# Mutations in a nanobody designed against a Barstar family protein

The target was a Barstar family protein from Streptosporangiaceae.

Target sequence: MLSRFVRAPRTVGVAAAIAEVKERGATPHLLDGAEMVTSAAAFEAIARALDFPEGFGHCLDSLYDHLTDLSWLSPGEHVLIWSKPSVLRKSDATSYDGLGSALSDAATDGTKGEATLTVIMLDN

Starting nanobody, numbered sequentially along the chain: EVQLVESGGRLVRTGGSLRLSCAASGFTPGIRVMGWFRQAPGKEREVVAAIGRFGDDTWHADSVKGRFTISRDNAKNTVYLQMNSLKPEDTAVYYCAASTSRTLSEKEADYWGQGTQVTVSS

The predicted pose of the binder on its target:
Amino acid sequence: MLSRFVRAPRTVGVAAAIAEVKERGATPHLLDGAEMVTSAAAFEAIARALDFPEGFGHCLDSLYDHLTDLSWLSPGEHVLIWSKPSVLRKSDATSYDGLGSALSDAATDGTKGEATLTVIMLDN
Amino acid sequence: EVQLVESGGRLVRTGGSLRLSCAASGFTPGIRVMGWFRQAPGKEREVVAAIGRFGDDTWHADSVKGRFTISRDNAKNTVYLQMNSLKPEDTAVYYCAASTSRTLSEKEADYWGQGTQVTVSS
């Protein structure tokens, strides 16, 4: 089983990550970690980054369900680029751990449709 | 491969308490819900309680609401059923089950444990 959850080297910034994603024909989605200081802020940021439909439950079970669905997104690879993940790690370590687990599980388990998820965690 | 192993079933008196454990081992791709069924002699299995993959959503059958509580420890990949105020009617083999569907029913369950006996005496 191969994971589509990748940790980028410290030297890779947001612009470089976005450019690489576009070059391979995938769709980048910026998850701005600077906004993610609480669990609520983290769920809101992810929902915006991936255009979640109405009815997202703002919990890890609902997040996993959405991340393994993605039926509202265009076909092809969608790359969630998590910038500044240390913000959540420092402010709410429990939420950081839970979010990381849900993202990793969803990326590994995949979707049944034509949209797929890759997660890139920056070290910025 | 997913394996579910129940433990904790035993003989207890009416009004007593018992906690069942279900340890999941192996890779668990796409499992959305886990939970407990029970089967009394001569009866069909019935769902007792269910919990979401990350522990946020829980459900309990009306016959056990207020007495049984499902929970999970994600670090140990283990689901628990805390059973309080036990009655003779709770006597059954309890089975852990897991599903890749959003619901846990006899037809939807993809993985089953071997069962653990709970006997409630007068």

All structures and binding effects described here were computed, and none was measured.

## 1. R to K at position 102

For binding to the target, R to K at position 102, in CDR3 of the starting nanobody, was predicted to be strongly detrimental. R102 had rested against target D65 and formed a salt bridge with it, whereas the variant could not be placed reliably on the target. Because lysine kept the positive charge, arginine's reach or hydrogen-bonding geometry may have mattered. The starting design remained the current lead.

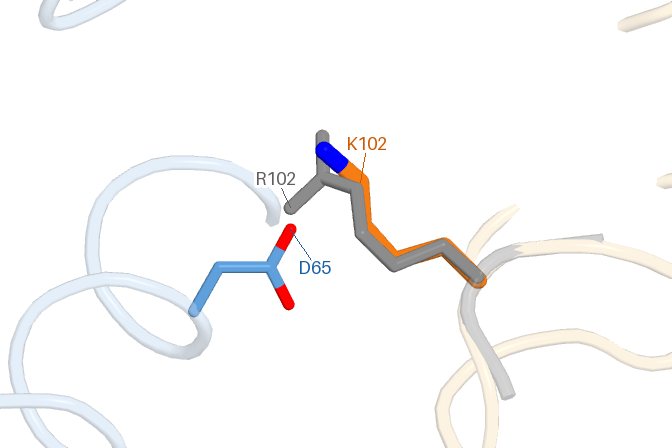
R to K at position 102, laid onto the earlier design's pose near target D65, with the old side chain gray, the new one orange and target residues blue. Here and below, any dashes link polar atoms that lie close in one sampled model; the text follows the consensus of the predictions, so the two can differ.

## 2. F to Y at position 27

With F to Y at position 27, in CDR1, the binder was predicted to perform like the current lead. F27 had lain against target T108, while Y27 instead formed a hydrogen bond to target D109. One interaction apparently replaced another of similar value, and the mutation was not kept.

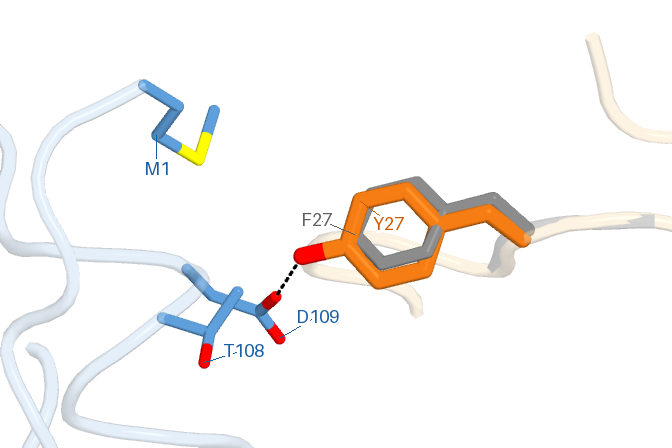
F to Y at position 27, with target M1, T108 and D109.

## 3. D to G at position 56

Applied to this binder, D to G at position 56, in CDR2, was predicted to be neutral for binding. D56 had touched target C59 and D61 and hydrogen-bonded to the backbone of target L60 and D61, but its negative charge sat near that of D61. Glycine retained only a backbone hydrogen bond to D61, while binder F54 gained contact with target D105. Relief of repulsion may have offset the lost interactions. The current lead was unchanged.

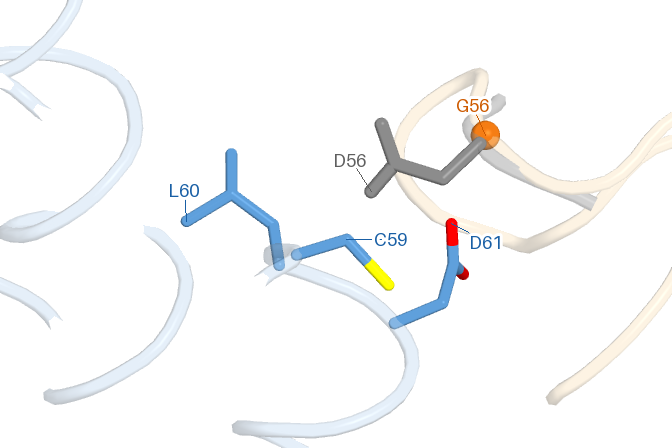
D to G at position 56, with target C59, L60 and D61.

## 4. D to Y at position 57

Per the model, D to Y at position 57, in CDR2, probably enhanced recognition of the target. D57 had made a backbone hydrogen bond to target D61 while holding a like charge close to it. Tyrosine preserved that bond and settled against target C59, D61 and S62. The gain plausibly came from removing the repulsion, adding packing, or both. This variant became the current lead.

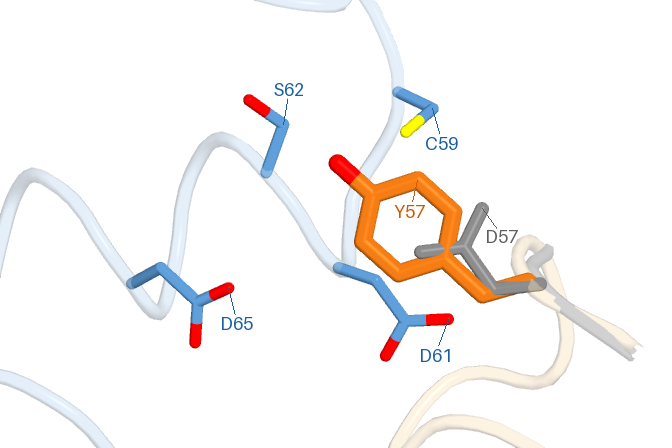
D to Y at position 57, with target C59, D61, S62 and D65.

## 5. Y to E at position 57

Weaker binding was computed for Y to E at position 57. Glutamate still touched target D61 and kept the backbone hydrogen bond, but it lost tyrosine's contacts with target C59 and S62 and returned a negative charge to the vicinity of D61. Both acidic residues had thus fared worse than tyrosine, consistent with charge repulsion at this site. Y57 was retained.

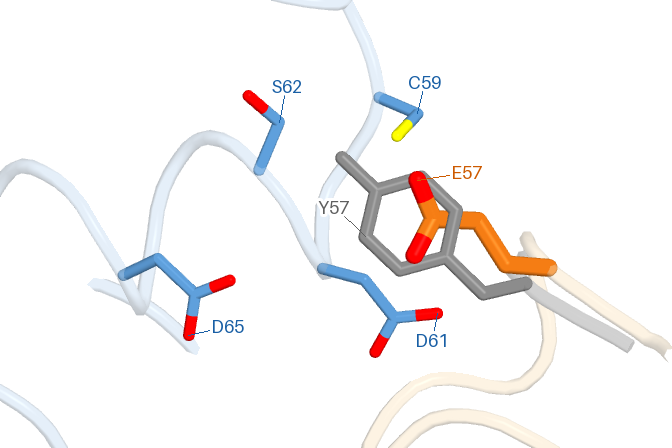
Y to E at position 57, with target C59, D61, S62 and D65.

## 6. R to I at position 32

Modelled in complex with the target, the variant with R to I at position 32, in CDR1, was seemingly a much weaker binder. R32 had lain against target Y64, formed a salt bridge with D65 and hydrogen-bonded to T68. The shorter, nonpolar isoleucine only grazed Y64 and D65. Elsewhere, binder F54 lost contact with target S101, and binder T100 gained a backbone hydrogen bond to target K112. Loss of arginine's polar interactions probably dominated, and R32 was kept.

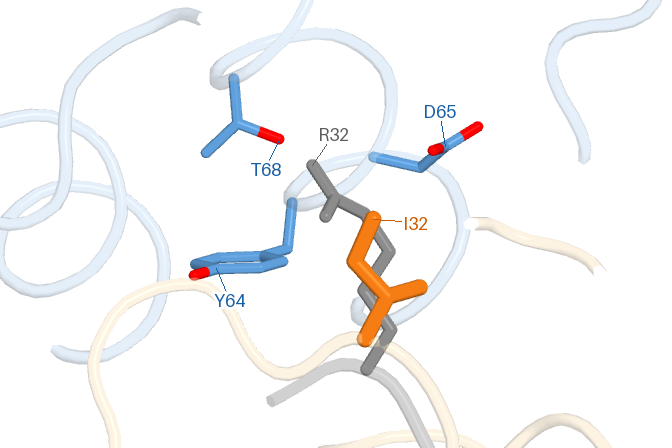
R to I at position 32, with target Y64, D65 and T68.

## 7. I to L at position 31

For target binding, I to L at position 31, in CDR1, was predicted to be detrimental. Both residues made only marginal contact with target Y64, so the contacts did not explain the result. An effect on the shape of the loop was possible. The mutation was discarded.

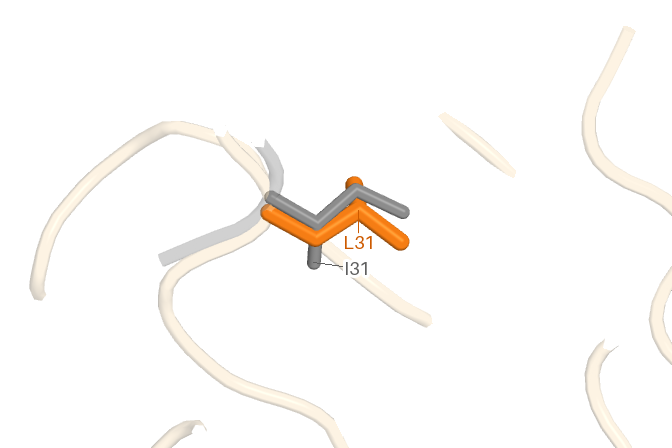
I to L at position 31, with no target residue close enough to be drawn.

## 8. D to L at position 56

When D to L at position 56 was assessed, the binder was predicted to underperform the current lead by a wide margin. Aspartate had hydrogen-bonded to the backbone of target L60 and D61, and no dependable binding geometry emerged with leucine. Since glycine had been tolerated, losing aspartate seemed an insufficient explanation. More likely, a bulky nonpolar side chain fitted poorly against the polar backbone. The current lead stood.

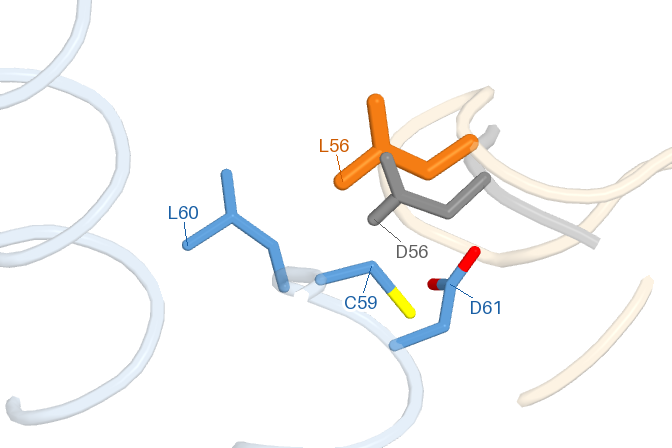
D to L at position 56, with target C59, L60 and D61.

## 9. P to R at position 29

In this binder, P to R at position 29, in CDR1, was predicted to be highly detrimental to binding. Proline had scarcely reached target D109, whereas arginine pressed against it and formed a salt bridge. However, neighbouring binder G30 lost its backbone hydrogen bonds to target Y64 and D109. The rigid proline may have held the loop in position for those bonds, a role the new charge pair could not replace. P29 was retained.

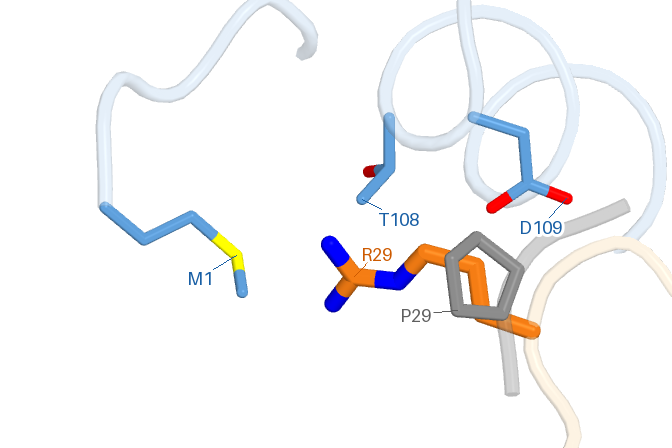
P to R at position 29, with target M1, T108 and D109.

## 10. F to V at position 54

According to the model, F to V at position 54, in CDR2, probably impaired recognition severely. F54 had nestled among target L60, D61, Y64, S101, A102 and D105, all in helices, with its backbone hydrogen-bonded to D61. The valine variant yielded no credible complex. Although hydrophobic, valine was presumably too small to cover the surface occupied by the ring. F54 stayed.

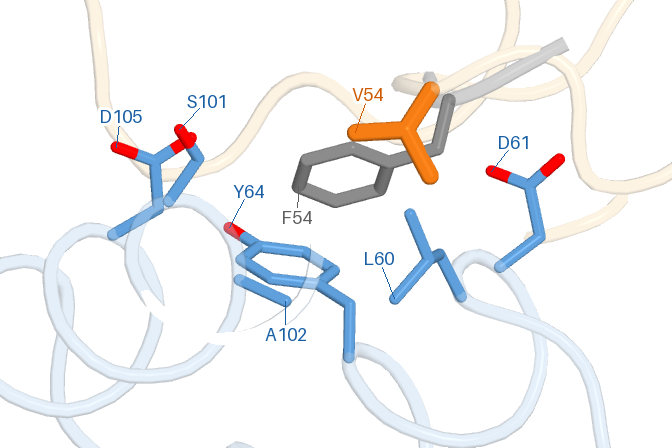
F to V at position 54, laid onto the earlier design's pose, with target L60, D61, Y64, S101, A102 and D105.

## 11. D to S at position 56

Tighter binding was computed for D to S at position 56. Serine preserved aspartate's packing against target C59 and D61 and its hydrogen bonds to the backbone of L60 and D61, and it replaced the like-charge encounter with a further hydrogen bond to D61. Binder Y57 meanwhile lost its backbone bond to target D61 and its contact with S62. Serine apparently removed the repulsion while supplying the polar group that glycine lacked and avoiding leucine's bulk. This variant, carrying S56 and Y57, became the current lead.

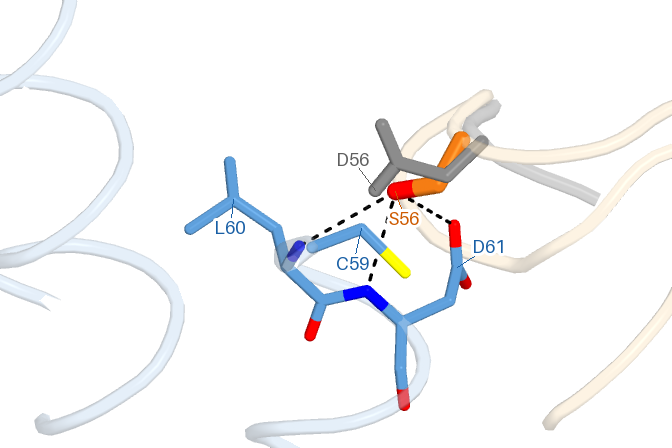
D to S at position 56, with target C59, L60 and D61.

## 12. G to F at position 30

Modelled with the target, the variant with G to F at position 30, in CDR1, seemed no different as a binder. The backbone hydrogen bonds to target Y64 and D109 persisted, and phenylalanine added contacts with target T68, D109, G110 and K112. Binder R32 shifted its packing from target Y64 to D65. The larger contact surface brought no evident advantage, and G30 was kept.

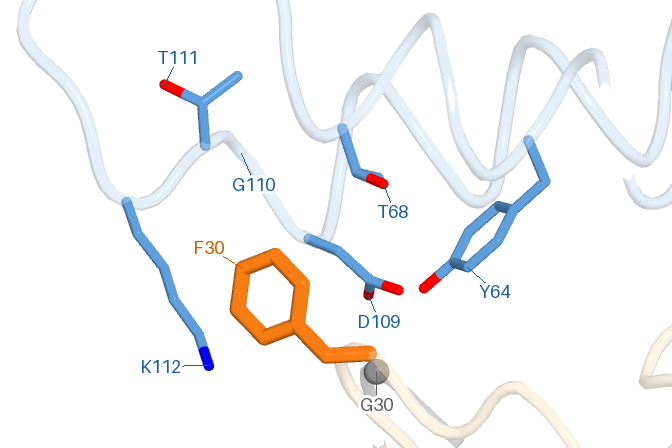
G to F at position 30, with target Y64, T68, D109, G110, T111 and K112.

## 13. R to Y at position 102

For binding to the target, R to Y at position 102 was predicted to be detrimental. Tyrosine leaned against target D65 but could not reproduce arginine's salt bridge, which probably accounted for the decline. Together with the lysine variant, this suggested that neither packing nor positive charge alone could stand in for arginine. R102 was retained.

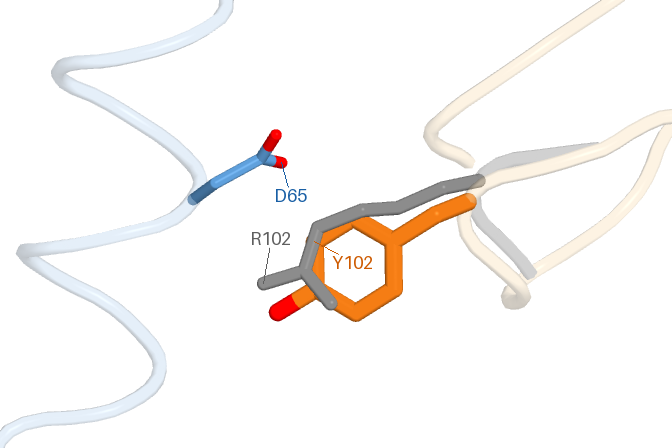
R to Y at position 102, with target D65.

## 14. F to S at position 54

With F to S at position 54, the binder was predicted to fall far below the current lead. The mutation removed the ring that had spanned the target surface from L60 and Y64 to A102 and D105, and the variant's placement was uncertain. As with valine, a small side chain seemed unable to replace that packing. The mutation was not adopted.

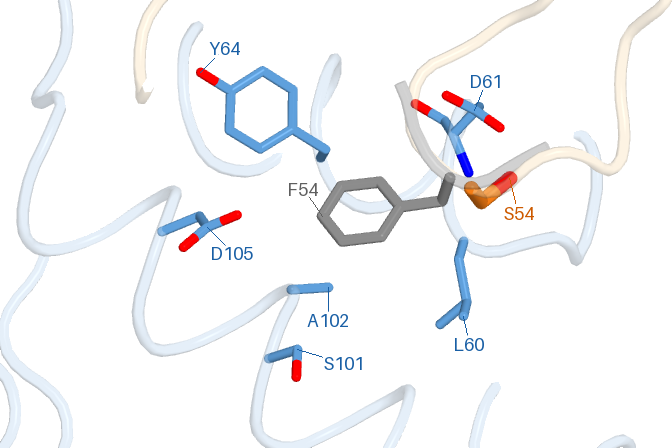
F to S at position 54, laid onto the earlier design's pose, with target L60, D61, Y64, S101, A102 and D105.

## 15. F to S at position 27

Applied to the current lead, F to S at position 27 was predicted to be neutral for binding. The contact with target T108 disappeared, and serine found no lasting partner on the target. Given that tyrosine had also been tolerated, this side chain probably contributed little. The current lead kept F27.

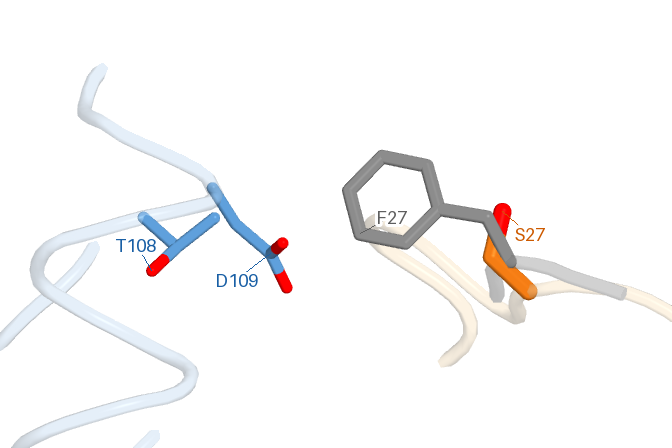
F to S at position 27, with target T108 and D109.

## 16. I to T at position 31

Per the model, I to T at position 31 probably impaired recognition of the target. Threonine, like isoleucine, merely brushed target Y64, so the contacts again offered no explanation. Leucine had kept the hydrophobicity and threonine the beta branching, which hinted that the loop might need both. I31 was retained.

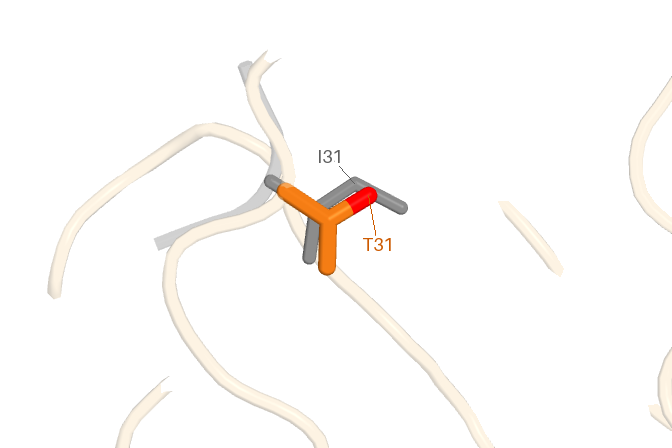
I to T at position 31, with no target residue near enough to be shown.

## 17. R to I at position 53

Much weaker binding was computed for R to I at position 53, in CDR2. R53 had formed salt bridges with target D105 and D109, rested on Y64 and hydrogen-bonded through its backbone to D61. With isoleucine, no well-defined complex was obtained. A short, uncharged side chain presumably left the acidic patch without a partner. R53 stayed.

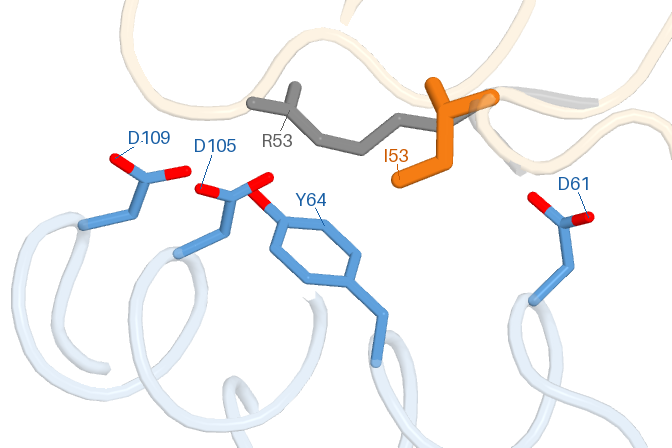
R to I at position 53, laid onto the earlier design's pose, with target D61, Y64, D105 and D109.

## 18. G to A at position 55

In the modelled complex, the variant with G to A at position 55, in CDR2, seemingly bound about as well as the current lead. Both residues made a backbone hydrogen bond to target D61, and the added methyl group appeared to be accommodated without benefit. The mutation was not carried forward.

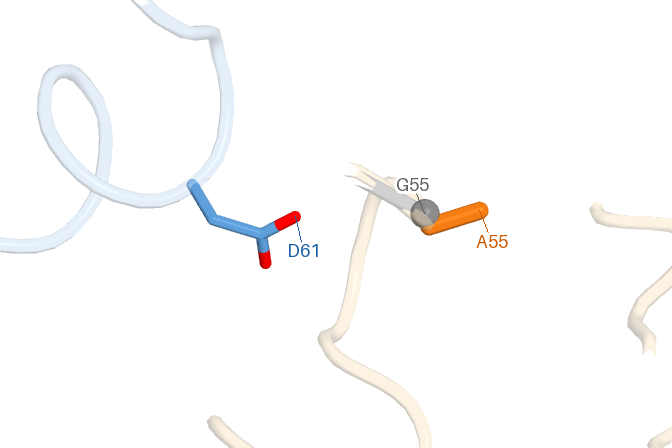
G to A at position 55, with target D61.

## Final design and target preferences

The best design was variant 11, which combined D to S at position 56 with D to Y at position 57 and was predicted to bind far better than the starting nanobody.

Final sequence: EVQLVESGGRLVRTGGSLRLSCAASGFTPGIRVMGWFRQAPGKEREVVAAIGRFGSYTWHADSVKGRFTISRDNAKNTVYLQMNSLKPEDTAVYYCAASTSRTLSEKEADYWGQGTQVTVSS

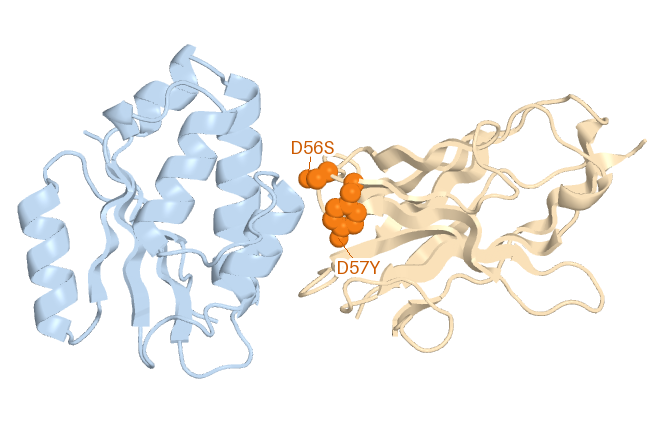
The whole final complex, with the target pale blue, the binder pale orange and the side chains that differ from the start as orange spheres.

The predictions favored a binder that met this acidic, largely helical surface with well-placed arginines and an aromatic anchor. Binder R32 and R102 paired with target D65, binder R53 paired with target D105 and D109, and binder F54 covered the patch around target L60, Y64 and A102. Beside target D61, they favored uncharged binder side chains: a small hydrogen-bonding serine at position 56 and tyrosine at position 57. Binder P29 and I31 were also preferred, possibly for supporting the shape of CDR1, whereas positions 27, 30 and 55 tolerated the mutations tried.

The predictions argued against acidic residues near target D61, a bulky nonpolar residue at binder position 56, small residues at position 54 and replacement of the interface arginines, even by lysine at position 102. They also disfavored gaining a salt bridge at position 29 at the expense of the loop's existing backbone hydrogen bonds.